Side-chain swaps in a minibinder against an FBD domain-containing protein

The target is an FBD domain-containing protein from Heliantheae.

Target sequence: MLPHLRDLILFGPSFGKEDEIRFVLFLVTSSPNLKKLKIEMNYNPTEAISQTANSLFDLLDYSYVKLDHLDYLEITNFSNMKPEMDFLKLVLAKSPMLKKVRIVINNDVSATDEVKMLKDLLWNPCAYPGVQIKCERS

Starting binder sequence: HLPPALRDPARRRRIAAAVRRVYRRHAAEGSRVRIPYDFAIEVDGGRLTIPPHELSDYGRELGRNRAAAEAFLRIVQDVARELQ

The two are predicted to dock like this:
Amino acid sequence: MLPHLRDLILFGPSFGKEDEIRFVLFLVTSSPNLKKLKIEMNYNPTEAISQTANSLFDLLDYSYVKLDHLDYLEITNFSNMKPEMDFLKLVLAKSPMLKKVRIVINNDVSATDEVKMLKDLLWNPCAYPGVQIKCERS
Amino acid sequence: HLPPALRDPARRRRIAAAVRRVYRRHAAEGSRVRIPYDFAIEVDGGRLTIPPHELSDYGRELGRNRAAAEAFLRIVQDVARELQ
Repeated sequence: MLPHLRDLILFGPSFGKEDEIRFVLFLVTSSPNLKKLKIEMNYNPTEAISQTANSLFDLLDYSYVKLDHLDYLEITNFSNMKPEMDFLKLVLAKSPMLKKVRIVINNDVSATDEVKMLKDLLWNPCAYPGVQIKCERS
Repeated sequence: HLPPALRDPARRRRIAAAVRRVYRRHAAEGSRVRIPYDFAIEVDGGRLTIPPHELSDYGRELGRNRAAAEAFLRIVQDVARELQ
């Protein structure tokens, strides 16, 4: 446990790889007093998403995840891969103090995929009362 | 874009020295965990920054090995303690 960690800044995790997702989750869940989380994703268009990464969040038990102090989330170079969206939804669901979310979408994401992302994210709007979500393109 | 703690060269040197001392202590006690020396930890406010070249390969090892991941956390805690 890292009880004194307030800011976590991660550069370059690939959410097409299960083990990298597991490491990010390990750091986040080991930091119960985290206030700010920033992640710049590693987008590699030539790399296939592993099936285990794509299904990881469907198989996890989230009951122990509590981000009771997180008030800011930023994800840049967001490519709207299923594991990236699942992670975003998990953080939104487990962060009752969250005030602001900034998503910067990778330029290679089509406008059609961006619309699908926004529809998926807004599927349960009551899950995020009072959160300001800002989506930008890079 | 450097964290505020890393803009001061004297503070950077203190952080690097603390990381080296903690790493050597854990290695002397038989730890096989390798820790990159360029991890950024800001003592005031508690910040951890992981640069991209370390996260890709090193993060995969820690993500598949819980004991190594827990040893990594102990080293980070020890570095934070040294910098107080």

All structures and binding effects described here are computed estimates that only experiments could confirm.

(1) L48D, in the binder's second strand, gives weaker predicted binding than the starting design, which remains the reference. Leu48 rests against target Leu5 and Leu8, while its backbone hydrogen-bonds to target Asp7 and Ile9. With Asp48, no reliable complex emerges, probably because burying a carboxylate among leucines is costly.

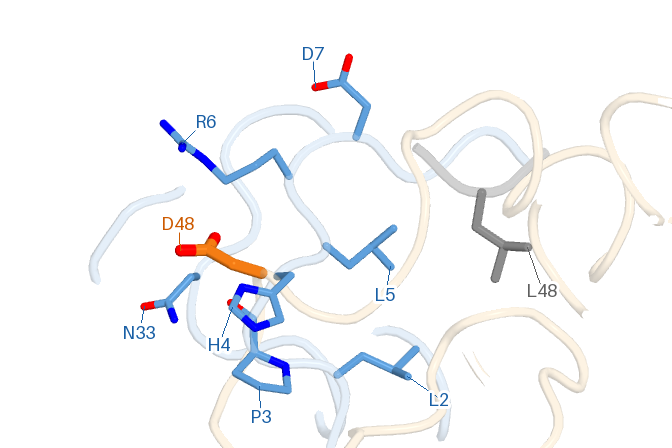
L48D overlaid on the earlier design's pose near target Leu5 and Asp7, with the old side chain gray, the new one orange and target residues blue. The close-ups each come from a single predicted structure, whose polar contacts are dashed; the text counts only contacts that most of the models share.

(2) The binder bearing the loop swap S31E is predicted to engage the target more tightly than the reference does. Neither Ser31 nor Glu31 makes a lasting target contact, and binder Leu73 loses its packing on target Ser30, so the contacts do not explain the gain. This candidate becomes the reference.

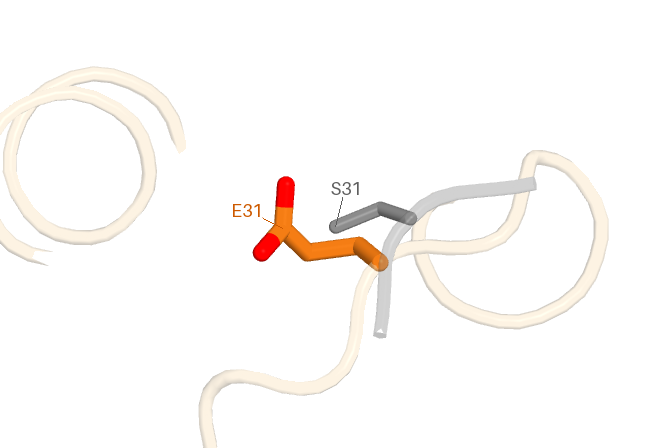
S31E, with no target residue near enough to be drawn.

(3) Under G45A, L48F, R60Q and Q77R together, predicted binding is impaired. Loop position 45 loses a glancing contact with target Arg6. Phe48 keeps the leucine's contacts and also reaches target Leu27, which binder Phe72 no longer touches. In the second helix, Gln60 gives up the salt bridge to target Glu20, and in the third, Arg77 loses the hydrogen bond to the target Met1 backbone. No single swap can be blamed, and none is kept.

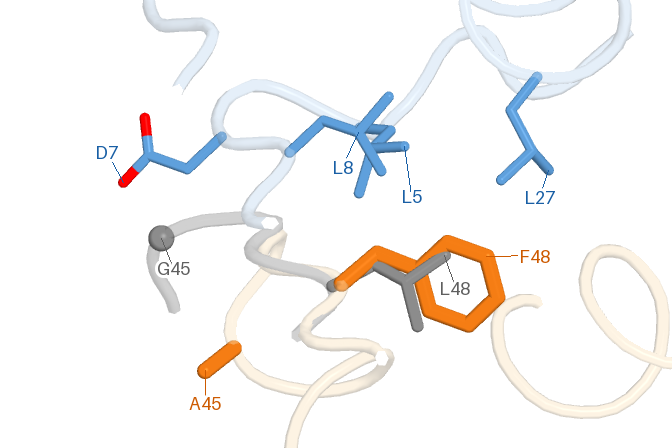
L48F and G45A, with target Leu5, Asp7, Leu8 and Leu27.

(4) G45R, in the loop before the binder's second strand, strengthens predicted binding. Gly45 only grazes target Arg6, and Arg45 finds no stable partner, although binder Leu73 regains its contact with target Ser30. The benefit may be indirect. Arg45 is carried forward.

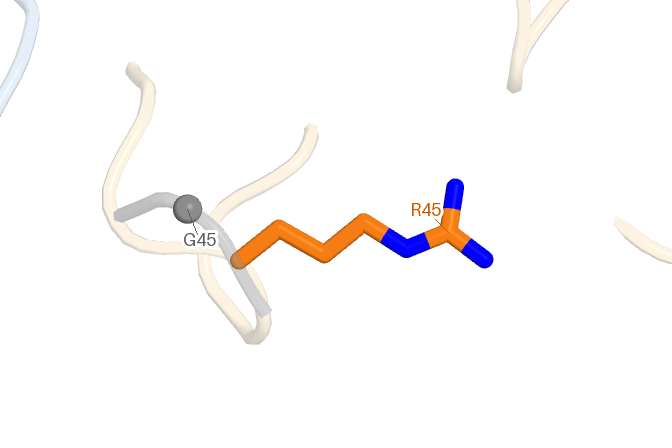
G45R, with no target residue within drawing range.

(5) Compared with the reference, the combination of L48F, R60L, L62F and E70M is predicted to be far weaker. No dependable binding arrangement is found. The swaps alter the strand contact with target Leu5 and Leu8, remove the charge that pairs with target Glu20, and change helix residues lying on target Phe23 and Phe26. Their effects cannot be separated, and the reference stands.

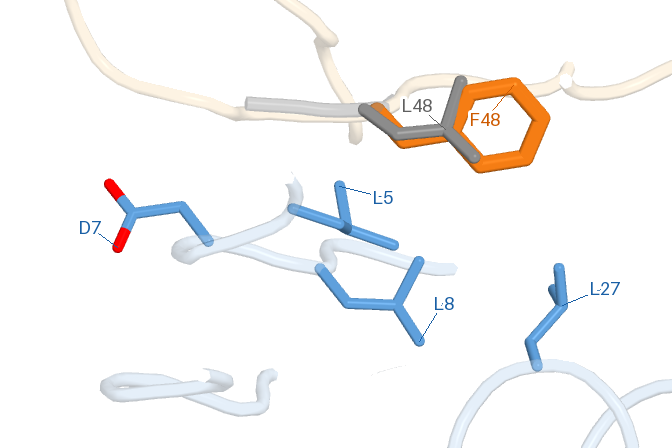
L48F, with target Leu5, Asp7, Leu8 and Leu27.

(6) The binder bearing R47G is expected to engage the target much less tightly than the reference does. Arg47, in the second strand, lies across target Asp7 and Ile9 and forms a salt bridge with Asp7. Glycine can offer neither interaction and may also loosen the strand. The candidate has no well-defined bound position and is dropped.

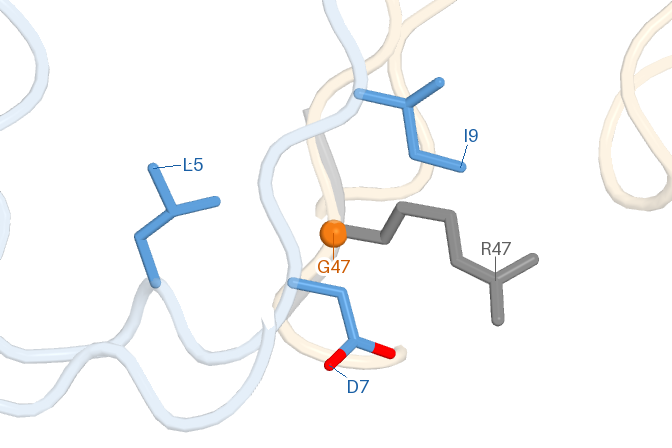
R47G, with target Leu5, Asp7 and Ile9.

(7) With R11Q, G46Y, T49V and E54T combined, predicted binding is improved. In the strand, Tyr46 retains the backbone hydrogen bonds to target Arg6 and Asp7 and adds packing on target His4 and Arg6. Val49 covers target Ile9 and Phe11 as threonine did, but with a fully nonpolar side chain. Helix positions 11 and 54 have no persistent target contact before or after.

Elsewhere, binder Leu2 gains target Phe11, binder Ile50 loses target Phe23, and the salt bridge from binder Arg60 to target Glu20 disappears. The strand swaps are plausible contributors, but neither is isolated. All four enter the reference.

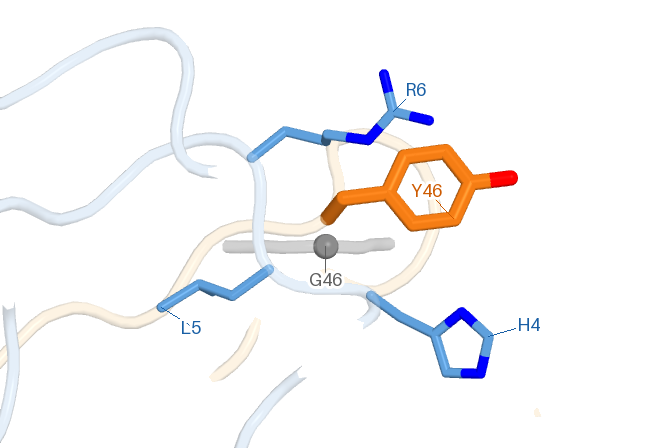
G46Y, with target His4, Leu5 and Arg6.

(8) V49L, in the binder's strand, greatly weakens predicted binding. Leu49 still contacts target Ile9 and Phe11, but binder Leu2 loses Phe11, and binder Arg60 approaches the like charge of target Lys17. Threonine and valine both branch at the beta carbon, a shape that favors strands and may fit here better than the longer leucine. Val49 stays.

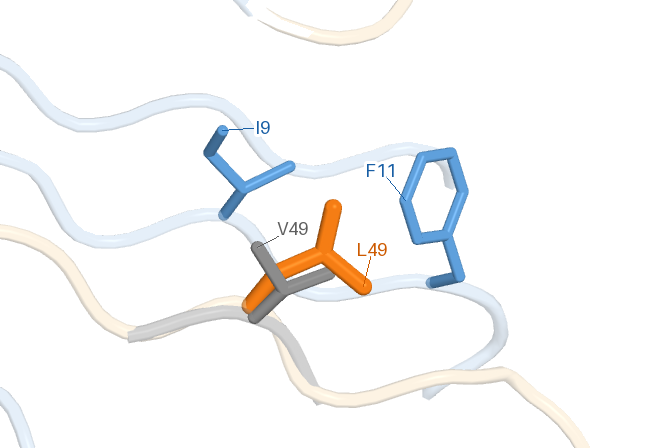
V49L, with target Ile9 and Phe11.

(9) R47G, set against the updated reference, is predicted to be weaker. Gly47 merely brushes target Leu5 and Asp7, forfeiting the salt bridge and the packing on target Ile9. A regained contact between binder Ile50 and target Phe23 apparently does not compensate, and Arg47 is retained.

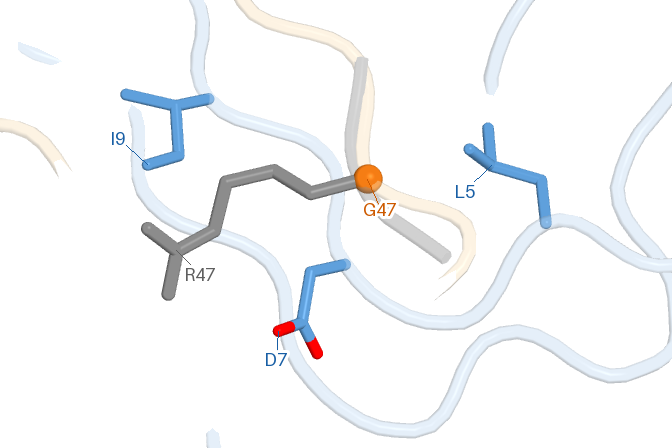
R47G, shown beside target Leu5, Asp7 and Ile9.

(10) The binder bearing A71L, in its third helix, is predicted to engage the target more tightly than the reference does. Neither side chain stays in contact with the target, and binder Arg60 loses its packing on target Asp19. Leucine might stabilize the binder itself, but the contacts leave the cause open. The swap joins the reference.

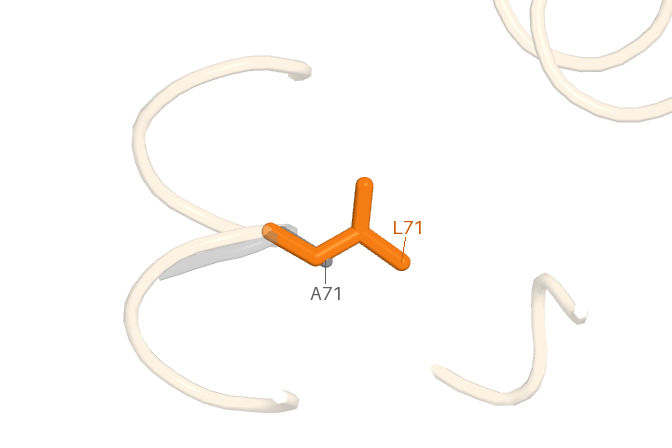
A71L, with no target residue close enough to appear.

(11) Under R47G, now alongside Leu71, predicted binding is impaired. The salt bridge to target Asp7 and the packing on target Ile9 again vanish, while binder Arg64 gains a contact with target Asp19. The recurring loss across backgrounds suggests that the Arg47 side chain matters, and the reference keeps it.

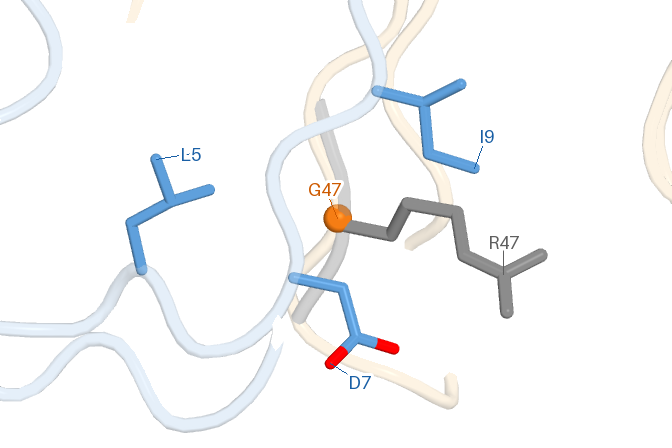
R47G, drawn with target Leu5, Asp7 and Ile9.

(12) R47K, at the same strand position, sharply weakens predicted binding. Lys47 keeps the positive charge and the packing on target Asp7 and Ile9 but forms no salt bridge, and binder Leu6 loses target Phe11. Arginine's broad guanidinium group may meet Asp7 better than lysine's amine does. The missing bridge is unlikely to explain everything, since glycine also lacks it and costs less against this reference. Lysine is not adopted.

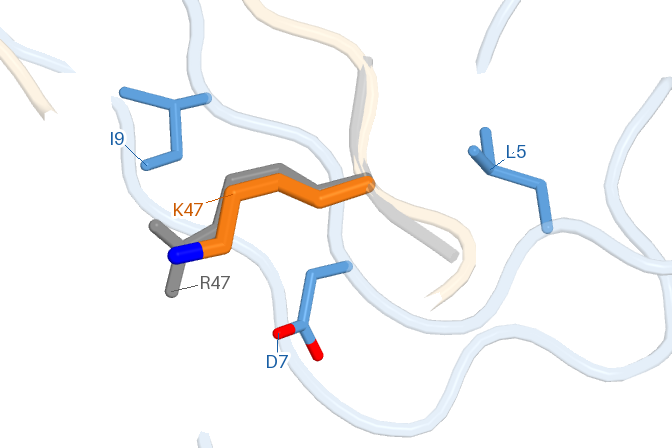
R47K, with target Leu5, Asp7 and Ile9.

(13) Relative to the reference, F72Y in the third helix gives far weaker predicted binding. Phe72 sits against Phe23 and Leu27 on the target's helix, whereas Tyr72 keeps only Phe23. Binder Ile50 picks up target Leu27, and binder Val76 loses target Leu2. The added hydroxyl probably fits poorly in this nonpolar patch and shifts the surrounding packing. Phe72 is kept.

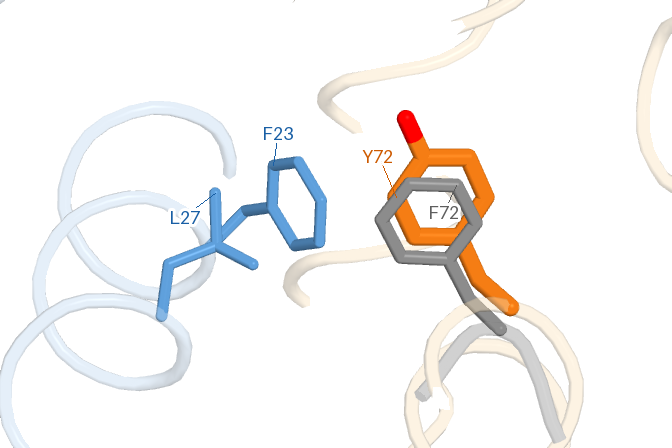
F72Y, with target Phe23 and Leu27.

(14) The binder bearing the strand swap L48V is expected to engage the target far less tightly than the reference does. Val48 has the same partners as leucine, including target Leu5 and Leu8, though binder Leu6 loses target Phe11. The contacts alone hardly account for so large a drop, but the shorter side chain may fill the site less completely. Leu48 remains.

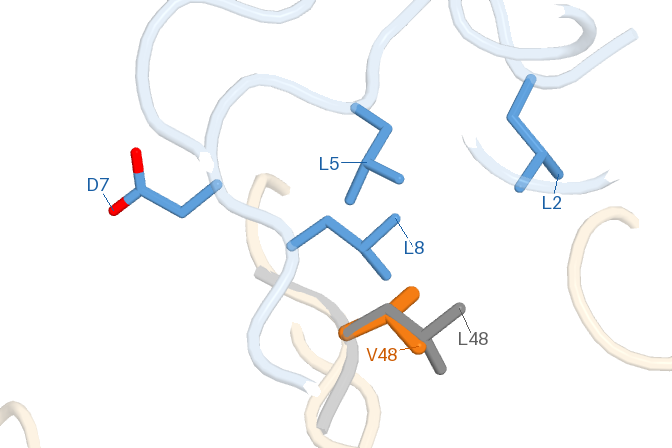
L48V, with target Leu2, Leu5, Asp7 and Leu8.

(15) Under L62Q, in the binder's second helix, predicted binding is severely impaired. Leu62 lies against target Phe23, and with Gln62 the complex cannot be placed reliably. A polar amide is likely a poor substitute for a hydrocarbon side chain on this aromatic surface. The reference is unchanged.

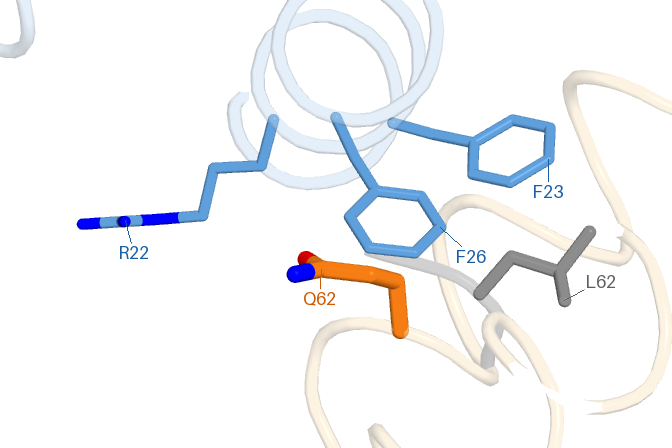
L62Q, with target Arg22, Phe23 and Phe26.

(16) I50D, in the binder's strand, greatly weakens predicted binding. Ile50 packs against target Leu10 and makes backbone hydrogen bonds to target Ile9 and Phe11. Asp50 yields no trustworthy complex, plausibly because it puts a charge against a nonpolar partner and is a poor strand former. The swap is discarded.

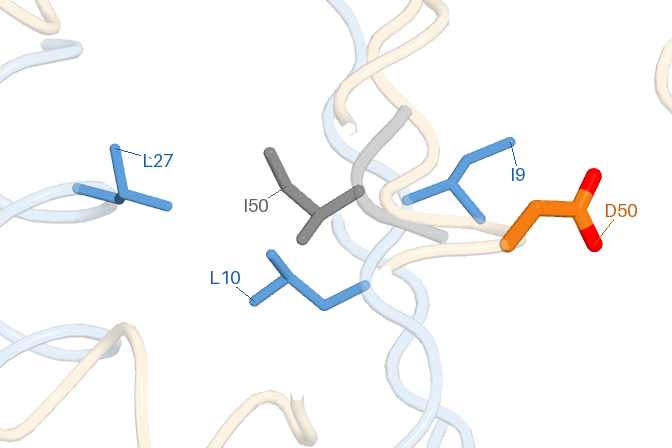
I50D overlaid on the earlier design's pose, with target Ile9, Leu10 and Leu27.

(17) Against the reference, L6P, R45M, L48Q and I50V together are predicted to be far weaker. No convincing bound arrangement remains. In the reference, loop residue Leu6 touches target Phe11, Arg45 skims target Arg6 and Asp7, and Leu48 and Ile50 meet target leucines. A polar Gln48 is a plausible liability, given the aspartate result there, but its share is unknown. None of these swaps is kept.

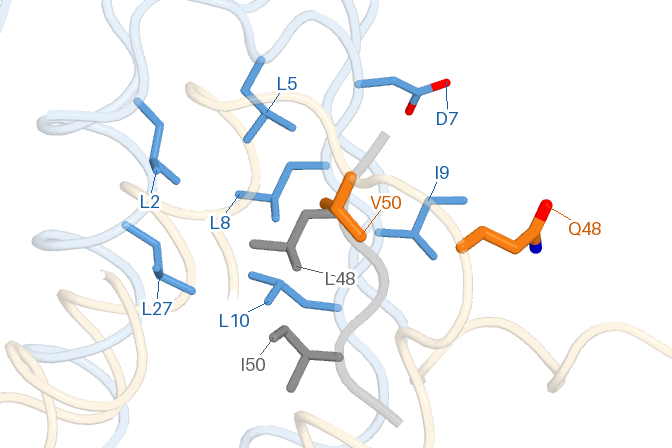
L48Q and I50V overlaid on the earlier design's pose, with target Leu5, Leu8, Leu10 and Leu27 among the residues drawn.

The best design is candidate 10, which carries R11Q, S31E, G45R, G46Y, T49V, E54T and A71L. Its interface is modelled with confidence, and its predicted binding is far better than that of the starting design.

Final binder sequence: HLPPALRDPAQRRRIAAAVRRVYRRHAAEGERVRIPYDFAIEVDRYRLVIPPHTLSDYGRELGRNRAAAELFLRIVQDVARELQ

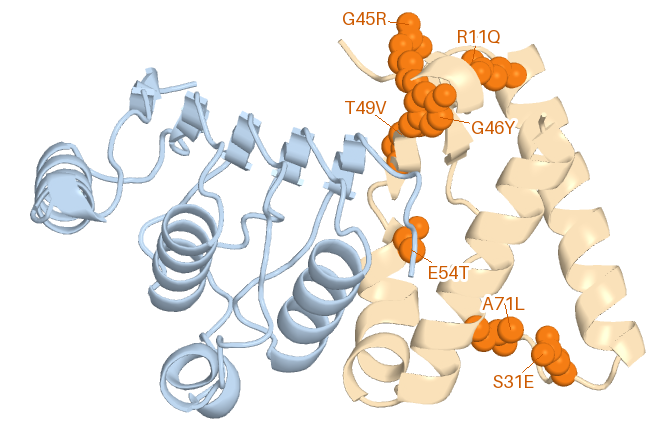
The final complex, with the target pale blue, the binder pale orange and side chains that differ from the start as orange spheres.

The predictions favor a binder strand, residues 46 to 50, that pairs through its backbone with target Arg6 to Phe11. It does best with arginine at 47 for target Asp7, leucine at 48 for target Leu5 and Leu8, a compact beta-branched residue at 49 over target Ile9 and Phe11, and nonpolar isoleucine at 50 for target Leu10. Tyr46 adds packing on target Arg6, though its individual benefit is untested. Binder Leu2, Pro3, Leu6 and Pro52 also gather around target Phe11.

On the target's helix, the predictions favor nonpolar cover, with binder Leu55, Leu62 and Phe72 on Phe23, and Phe72 also on Leu27. Binder Arg66, Ala69, Glu70 and Leu73 surround target Phe26, while Leu73, Val76 and Gln77 meet target Leu2. The starting salt bridges to target Asp19 and Glu20 are absent from the best design and appear dispensable, and swaps without direct contact, at 31, 45 and 71, can help.

The predictions disfavor aspartate at 48 or 50, glutamine at 62 and glycine at 47. They also argue against seemingly conservative swaps at the interface, since R47K, L48V, V49L and F72Y each cause a large computed loss.